# Building a minibinder against a YbjN domain-containing protein

The target is a bacterial YbjN domain-containing protein, and the binder is a 93-residue minibinder. Structures and outcomes here are all computed: they reflect how good an interface is predicted to look, and no experiment stands behind them.

Target sequence: MSVARDPTSLARIQGDVQPVTDDSLKATLDGMGYEPKKLSKGFLISIKRDSWTYYIQLVLSSDSSKLGFNSNLGAVESPEAVTAEQWKKLLVSNEDIDPSFFYFDESHKKLYLHRSLDNRSLSASFLRQQIDNFCANIKSTGDLWKFTK

Starting binder sequence: EEEEDEMSEEEEKKYLRLLKRVVRRLYRKHKKKLKGMSIEEMMDEIMVEMMAESFDGPEDEGYDYEDYPLPPKPLSKRFLKKFRKILEEVISE

Backbone model:
């Protein structure tokens, strides 16, 4: 059996993808055709697909080590009126949609889908794959968060 | 058990009233950019601005963050028809 070459050695020879900055993230999203809109933090993109429009905030963490994805799934005006079974289904679904997970902003009573990626090797093709998968997670879980407004 | 997938008529009227206030403000704010766009392009742009405000927080217009109208998912033909009507009314003001 032959010894496989070390993949990291080949990556060093060809040069590594650099961490994204706000400027390079915007340029990458523009190149993908997403037309990013600057927010106070990060960028908003919108994606029209099959009668859904997905709105995704892409934001670097404060130390720029992570790239975050957030989608506002709607308001939960009365969180106590949402049943334990409804909350449980969201928690259970987190296993199926990894690395996405549901996040409840209690102060603003908004449900979000969130994903966080390491900002060390984000190629454009990988970023597109992640965006597509995140949209798929939003759609596939839609029945679980119908209680939002 | 109740099967409630839609707003009541009262809730819908309140939602559409709030939506019109937001659409009017955003149209007014972004009028230069919106100039020359088709109605469909304007609708898309205003929905993007609405969603951007939902992340950044609305300006000091007296809207509570919790009451801020969000586009439904999915964007039904019924909703788009009502949104178009609202935008047309705002444009003609």
């Amino acid at each position: 059996m032959s010894v496989a070459r070390d993949p990291t050695s080949l990556a060093r020879i060809q040069g590594d993808v650099q961490p994204v900055t706000d400027d390079s993230l915007k340029a990458t999203l523009d190149g993908m055709g997403y037309e990013p809109k600057k927010l106070s933090k990060g960028f908003l993109i919108s994606i029209k697909r099959d009668s859904w429009t997905y709105y995704i905030q892409l934001v670097l963490s404060s130390d720029s080590s992570k790239l975050g994805f957030n989608s506002n799934l709607g308001a939960v005006e009365s969180p106590e009126a949402v049943t334990a079974e409804q909350w449980k289904k969201l928690l259970v679904s987190n296993e199926d949609i990894d690395p996405s997970f549901f996040y409840f902003d209690e102060s603003h009573k908004k449900l979000y889908l969130h994903r966080s990626l390491d900002n060390r090797s984000l190629s454009a093709s990988f970023l597109r794959q992640q965006i597509d998968n995140f949209c798929a997670n939003i759609k596939s879980t839609g029945d679980l968060w119908k209680f939002t407004k | 058990e109740e099967e409630e997938d839609e707003m009541s008529e009262e809730e819908e009227k309140k939602y559409l009233r709030l939506l019109k206030r937001v659409v009017r403000r955003l149209y007014r704010k972004h009028k230069k950019k919106l100039k020359g766009m088709s109605i469909e392009e304007m609708m898309d742009e205003i929905m993007v601005e609405m969603m951007a405000e939902s992340f950044d927080g609305p300006e000091d217009e007296g809207y509570d963050y919790e009451d801020y109208p969000l586009p439904p998912k999915p964007l039904s033909k019924r909703f788009l028809k009502k949104f178009r009507k609202i935008l047309e009314e705002v444009i003609s003001e």

## The site

The binder meets a face of the target built mostly from β-strands. Near its middle lie the target's L44, Y55, Q57 and N72, with W52 and T53 along one strand and L39 and S40 in a nearby loop. Lysines are plentiful around them: K37, K48, K109, K110 and K149.

The starting binder brings two helices and a long loop. On helix 2, the binder's F55 sits among the target's L39, L44, Q57 and Y112, D56 hydrogen-bonds to S40, and M51 rests on L44 and Y55. Acidic residues face the lysines: E11 pairs with K149, D44 with K48, and E49 with K37. The loop carries K73, P74 and L75 past W145, W52 and T53.

Each step below changes the template, meaning the best design so far. A substitution is carried forward only if the new design is predicted to be better.

## Step 1: M51→Y + F55→I

True or false: M51→Y + F55→I, both on helix 2, would cost the binder some of its binding to the target.

Result: False; the pair is predicted to gain binding, and it becomes the new template. M51 touches the target's L44 and Y55, while Y51 keeps only Y55. F55 reaches six target residues, and the smaller I55 keeps just L39 and Q57. Contacts are fewer, so they don't explain the gain. Both new side chains can still make nonpolar contact, but the two changes came together and neither can be credited alone.

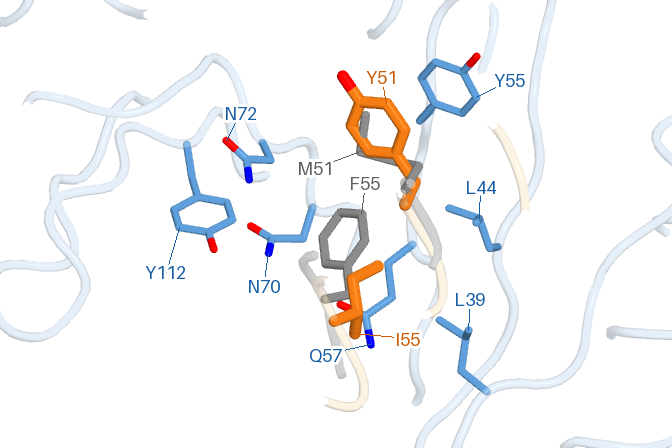
Close-up of M51→Y and F55→I, with the old side chains in gray, the new ones in orange, and the target's L39, L44, Y55, Q57, N70, N72 and Y112 in blue. The close-ups each come from a single predicted structure, whose polar contacts are dashed; the description keeps to bonds found in a majority of the models.

## Step 2: E49→A

Does E49→A, on helix 2, cost us anything in binding to the target?

Result: Yes, binding is predicted to be lost, and the template stays. E49 forms a salt bridge with the target's K37. Alanine has no charge and finds no steady partner. The binder's E45 picks up a salt bridge with K37 instead, yet that doesn't rescue the design. The binder's K73 also loses its hydrogen bond to the backbone of the target's N72. The likely reason for the loss is the missing negative charge at position 49, though the loop change may contribute.

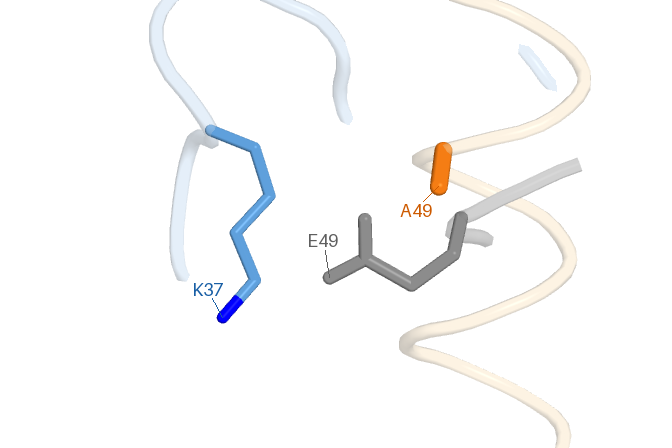
Close-up of E49→A beside the target's K37.

## Step 3: E3→R + D44→G

Is E3→R + D44→G an upgrade?

Result: No, more of a sidegrade; predicted binding is about the same, and the template stays. E3, in the loop at the binder's start, has no steady contact, whereas R3 hydrogen-bonds to the target's T148. On helix 2, D44 gives up its salt bridge with the target's K48, since glycine has no side chain to replace it. A polar contact gained at one end may offset the one lost at the other, but the pair can't be separated.

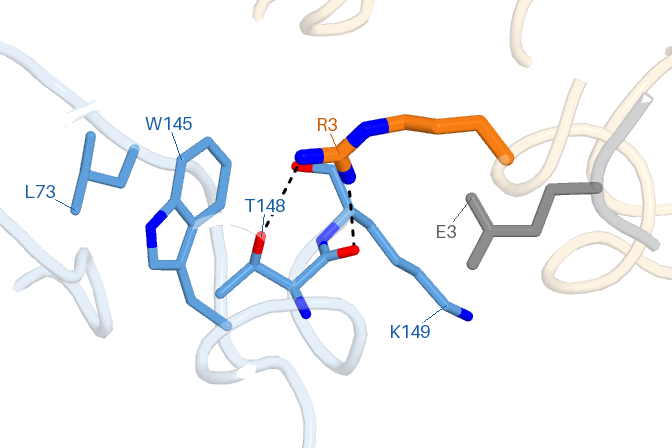
Close-up of E3→R, with the old binder laid onto the new pose and the target's L73, W145, T148 and K149 drawn.

## Step 4: E40→D

True or false: E40→D would cost the binder some of its binding to the target.

Result: False; binding is predicted to hold at about the same level. The template is unchanged. Position 40 is on helix 2, and neither the glutamate nor the aspartate has a steady contact with the target. The substitution keeps the negative charge and shortens the side chain by one carbon. With nothing at the interface to disturb, little change is what one would expect.

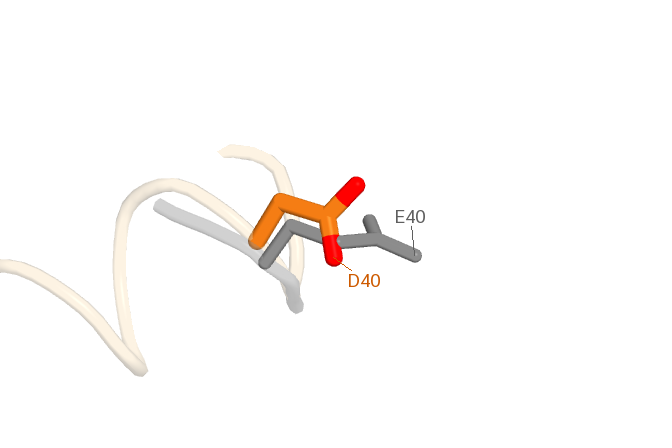
Close-up of E40→D, where no target residue is close enough to be drawn.

## Step 5: E66→D

Does E66→D, in the binder's long loop, cost us anything in binding to the target?

Result: No cost; predicted binding holds, and the template stays as it is. E66 lies against the target's K109. The shorter D66 loses that contact and only grazes H108. The negative charge remains in a lysine-rich neighborhood, which may be why so little changes. The contact with K109 seems to matter little here.

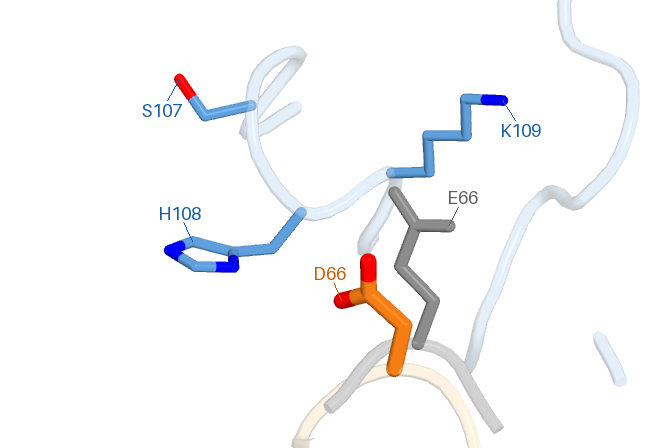
Close-up of E66→D with the target's S107, H108 and K109.

## Step 6: M7→E + I55→T

Is M7→E + I55→T an upgrade?

Result: No, a large downgrade in predicted binding, so the template stays. Position 7, in the loop before helix 1, has no steady contact before or after. On helix 2, I55 touches the target's L39 and Q57, and T55 keeps only Q57. The whole binder also shifts in its predicted pose, and K73 trades its bond with N72 for bonds with T148. Threonine is smaller and more polar than isoleucine, a plausible reason for losing L39, but M7→E came along too and its share is unknown.

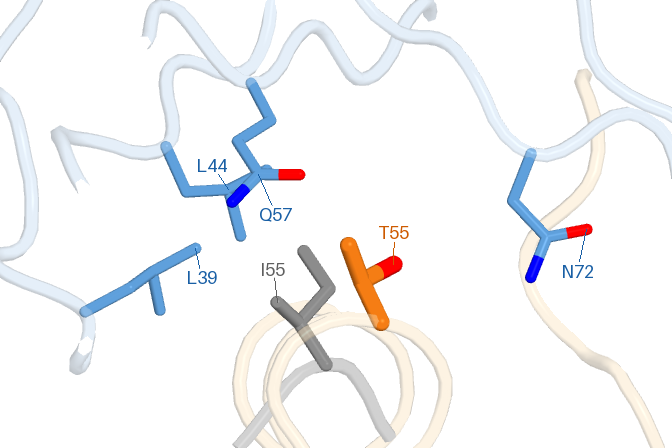
Close-up of I55→T with the target's L39, L44, Q57 and N72.

## Step 7: E49→P

True or false: E49→P would cost the binder some of its binding to the target.

Result: True; a large loss of binding is predicted, and the template stays. The salt bridge from E49 to the target's K37 disappears, and the pose shifts. Y51 gains contact with the target's L44 and a hydrogen bond to the backbone of N72, but these don't make up for the change. Proline generally disrupts a helix when placed within one, and position 49 is in helix 2. That may explain why this substitution is predicted to do more harm than E49→A, which removes the same salt bridge.

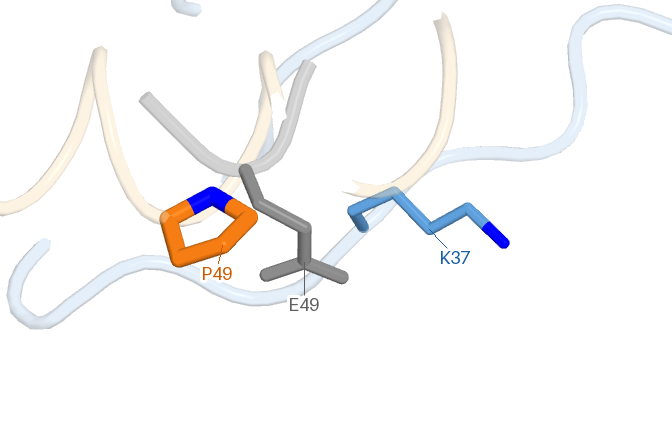
Close-up of E49→P beside the target's K37.

## Step 8: D56→A

Does D56→A, on helix 2, cost us anything in binding to the target?

Result: Yes, a great deal of binding is predicted to be lost. The template stays. D56 touches the target's L39 and S40 and hydrogen-bonds to S40 through both its side chain and its backbone. A56 has no steady contact with the target at all. Alanine's small, nonpolar side chain can't form those hydrogen bonds, and that is the likely cause of the loss.

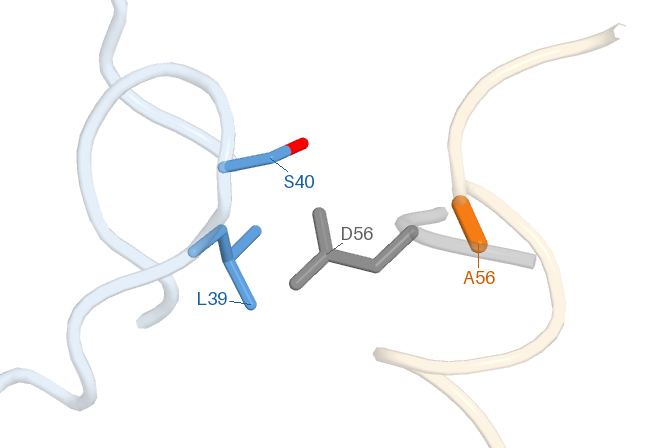
Close-up of D56→A with the target's L39 and S40.

## Step 9: I55→N

Is I55→N an upgrade?

Result: No, a downgrade: predicted binding is worse, and the template stays. I55 rests on the target's L39 and Q57, while N55 keeps L39 and loses Q57. The binder's E66 also lets go of the target's K109, though step 5 suggests that contact counts for little. Asparagine is polar where isoleucine is greasy, so it probably suits the spot beside L39 less well. No other substitution is involved, so this is cleaner evidence about position 55 than step 6.

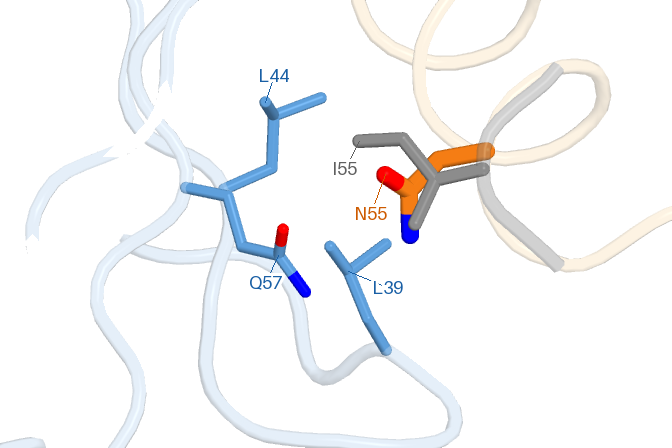
Close-up of I55→N with the target's L39, L44 and Q57.

## Step 10: P74→F

True or false: P74→F, in the binder's long loop, would cost the binder some of its binding to the target.

Result: False; binding is predicted to be retained, with no real gain, so the template stays. P74 sits on the target's W52, and F74 covers both W52 and S51. The neighboring K73 and L75 also form backbone-to-backbone hydrogen bonds with the target's T53 and S51. An aromatic ring is at home beside tryptophan, but the contacts don't say why these additions bring no predicted improvement.

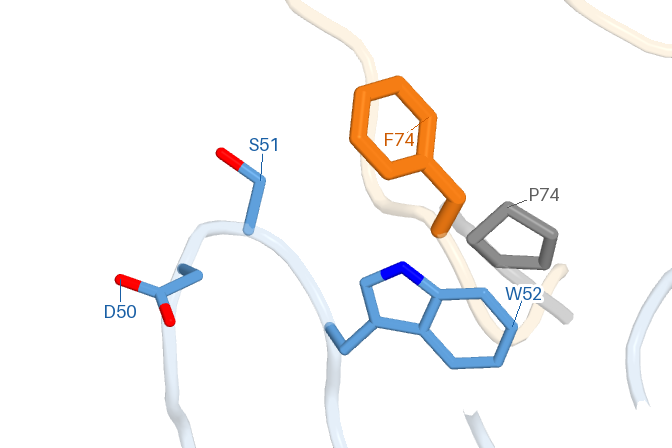
Close-up of P74→F with the target's D50, S51 and W52.

## Step 11: K73→Q + L75→Q

Does K73→Q + L75→Q, in the same loop, cost us anything in binding to the target?

Result: No, it is predicted to gain binding, and the pair joins the template. K73 hydrogen-bonds to the target's S71 and the backbone of N72, and touches W145. Q73 moves to W52 and T53, with a hydrogen bond to the backbone of T53. L75 only grazes S51 and T53, whereas Q75 hydrogen-bonds to T53 and Y55 and pairs backbone-to-backbone with S51. Glutamine can both donate and accept hydrogen bonds, which probably suits this polar strand edge. Which glutamine matters more is unknown.

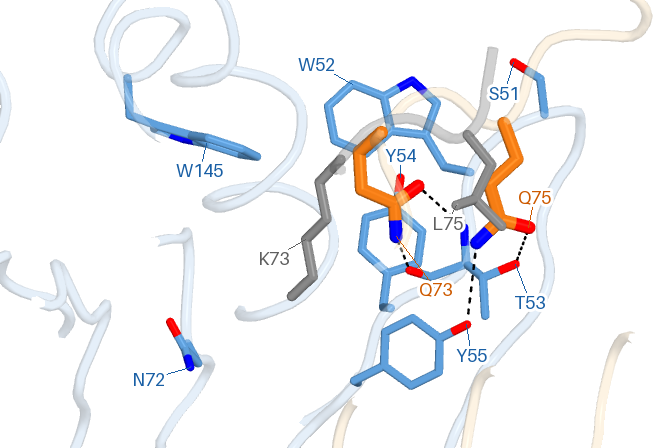
Close-up of K73→Q and L75→Q with the target's S51, W52, T53, Y54, Y55, N72 and W145.

## Step 12: V48→I + Y65→L

Is V48→I + Y65→L an upgrade?

Result: No, more of a sidegrade, with predicted binding about the same; the template stays. On helix 2, V48 makes only light contact with several target residues, and I48 settles on S46. In the loop, Y65 touches the target's A75 and E77 and hydrogen-bonds to E77. L65 can't make that bond and rests on H108 instead. One contact is swapped for another at each position, and the joint change hides any separate effects.

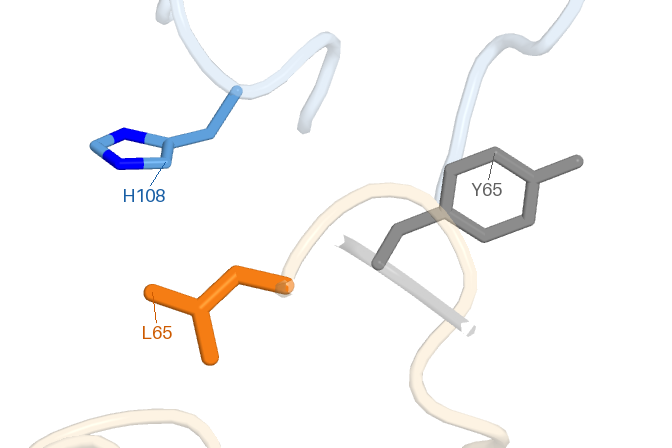
Close-up of Y65→L, with the old binder laid onto the new pose and the target's H108 drawn.

## Step 13: D56→E

True or false: D56→E would cost the binder some of its binding to the target.

Result: False; binding is predicted to stay about the same, and the template is kept. E56 retains contact with the target's L39 and both hydrogen bonds to S40, one to its side chain and one to its backbone. Set beside the heavy predicted loss from D56→A, this suggests that the acidic group matters more than its exact reach.

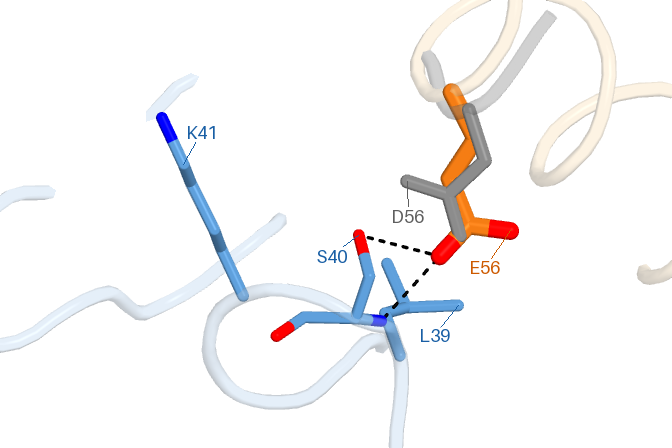
Close-up of D56→E with the target's L39, S40 and K41.

## Step 14: P74→R

Does P74→R cost us anything in binding to the target?

Result: No, it is predicted to gain binding, and R74 joins the template. P74 touches the target's S51 and W52, and R74 keeps W52. Next to it, Q73 now hydrogen-bonds to the backbone of Y55 and pairs backbone-to-backbone with T53. Arginine's positive charge can sit favorably against an aromatic ring, which may help. Still, F74 also touched W52 without a predicted gain, so contact with W52 isn't the whole story.

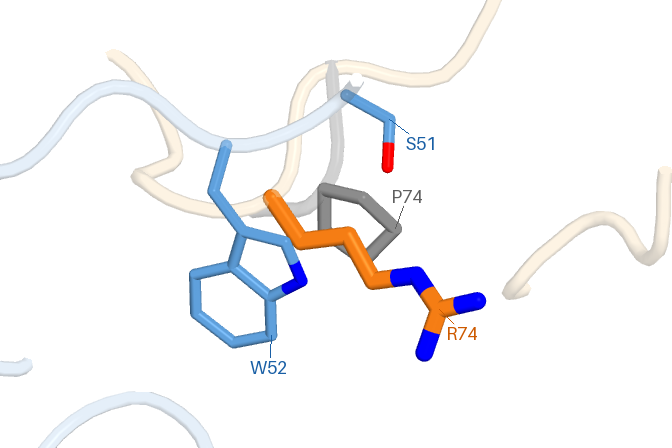
Close-up of P74→R with the target's S51 and W52.

## Step 15: E11→D

Is E11→D, on helix 1, an upgrade?

Result: No, more of a sidegrade; predicted binding is about the same, so the template stays. E11 forms a salt bridge with the target's K149, and D11 has no steady contact. The charge is unchanged, but the side chain is shorter, which probably explains the lost bridge. Its loss costs little in the prediction, so this salt bridge doesn't appear to be essential.

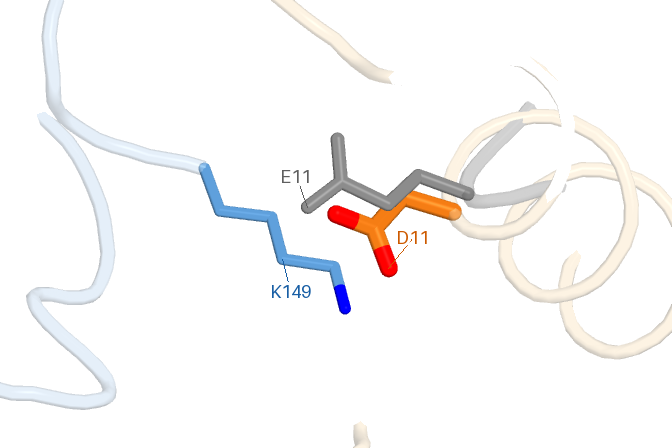
Close-up of E11→D beside the target's K149.

## Step 16: Y51→H

True or false: Y51→H, on helix 2, would cost the binder some of its binding to the target.

Result: False; binding is predicted to be retained, and the template stays. Y51 touches the target's L44, Y55 and N72 and hydrogen-bonds to the backbone of N72. H51 keeps only Y55. Both side chains are aromatic, so the surviving contact with Y55 may be what keeps the design level.

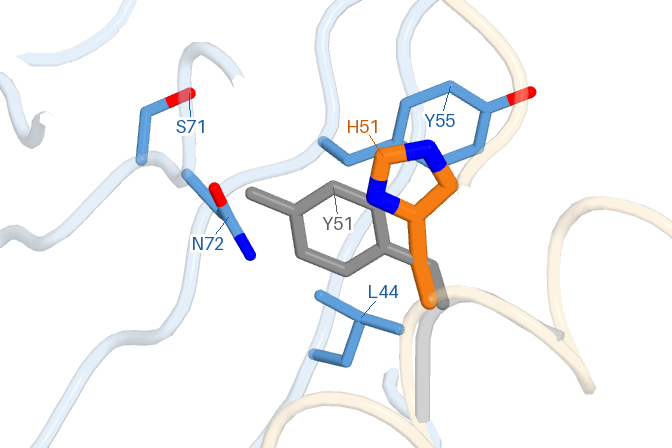
Close-up of Y51→H with the target's L44, Y55, S71 and N72.

## Step 17: E4→Q + E49→T

Does E4→Q + E49→T cost us anything in binding to the target?

Result: No cost; predicted binding holds, and the template is unchanged. E4, in the first loop, only brushes the target's K146, and Q4 has no steady contact. On helix 2, T49 loses the salt bridge to K37 and merely grazes it, while V48 gains contact with the target's L44 and Y55. Those nonpolar contacts may compensate. The result softens the lesson of step 2: losing this salt bridge isn't always costly.

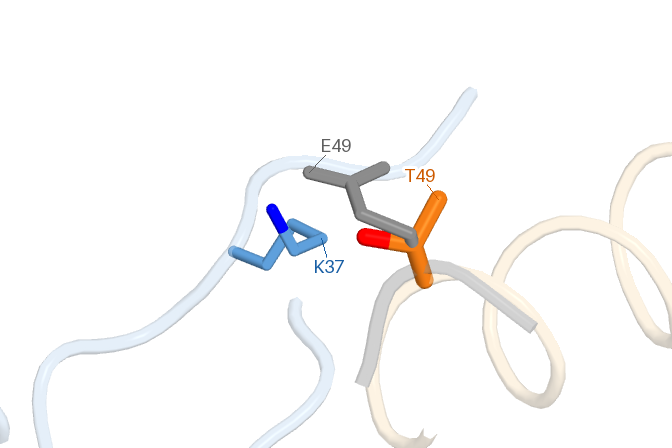
Close-up of E49→T beside the target's K37.

## Step 18: Y51→N + L70→K

Is Y51→N + L70→K an upgrade?

Result: No, a downgrade: predicted binding is worse, and the template stays. N51 keeps the target's L44 and Y55 but loses N72 and the hydrogen bond to its backbone. In the loop, K70 gains contacts with L73 and G74 and a hydrogen bond to the backbone of N72. Asparagine lacks tyrosine's aromatic ring, a possible reason for the loss, but L70→K may share the blame.

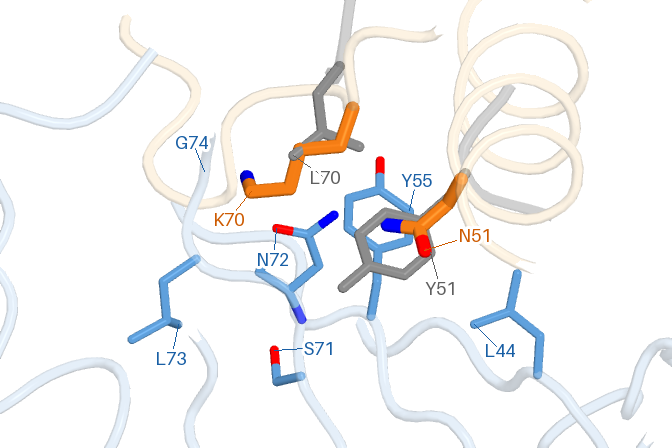
Close-up of Y51→N and L70→K with the target's L44, Y55, S71, N72, L73 and G74.

## The best design

The best design overall is the template from step 14. It carries Y51, I55, Q73, R74 and Q75, and it is predicted to be far better than the starting binder.

Final binder sequence: EEEEDEMSEEEEKKYLRLLKRVVRRLYRKHKKKLKGMSIEEMMDEIMVEMYAESIDGPEDEGYDYEDYPLPPQRQSKRFLKKFRKILEEVISE

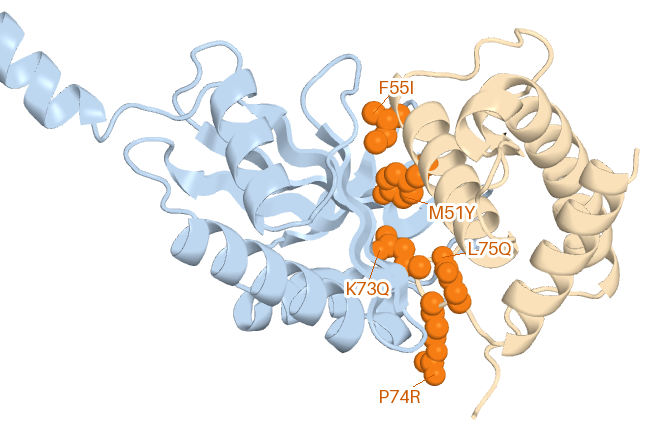
The whole final complex, with the target in pale blue, the binder in pale orange, and the side chains that differ from the start as orange spheres.

## What this target wants from a binder

The predictions favor an acidic residue at position 56, facing the target's S40. Aspartate and glutamate serve about equally, and alanine is to be avoided. At position 55, beside L39 and Q57, they favor a greasy side chain. Isoleucine arrived with Y51 in a winning pair, asparagine alone is worse, and threonine did badly alongside a second change.

At position 51, against the target's Y55, an aromatic residue looks safest: tyrosine and histidine come out level, while asparagine fell short in a pair. At position 49, near K37, glutamate is a sound choice and proline a poor one. Alanine is also worse, yet threonine held its ground when paired with E4→Q, so the salt bridge helps without being strictly required.

In the loop, the predictions favor hydrogen-bonding side chains at 73 and 75 along the target's S51 to Y55 strand edge, with the credit shared between the two glutamines. Position 74, over W52, accepts proline or phenylalanine, but arginine is the one predicted to improve the design.

Outer charged contacts deserve less worry. Shortening E11 or E66 changes little, and losing D44's salt bridge was tolerated alongside E3→R. The predictions favor protecting the center of helix 2 first, then tuning the loop's polar contacts.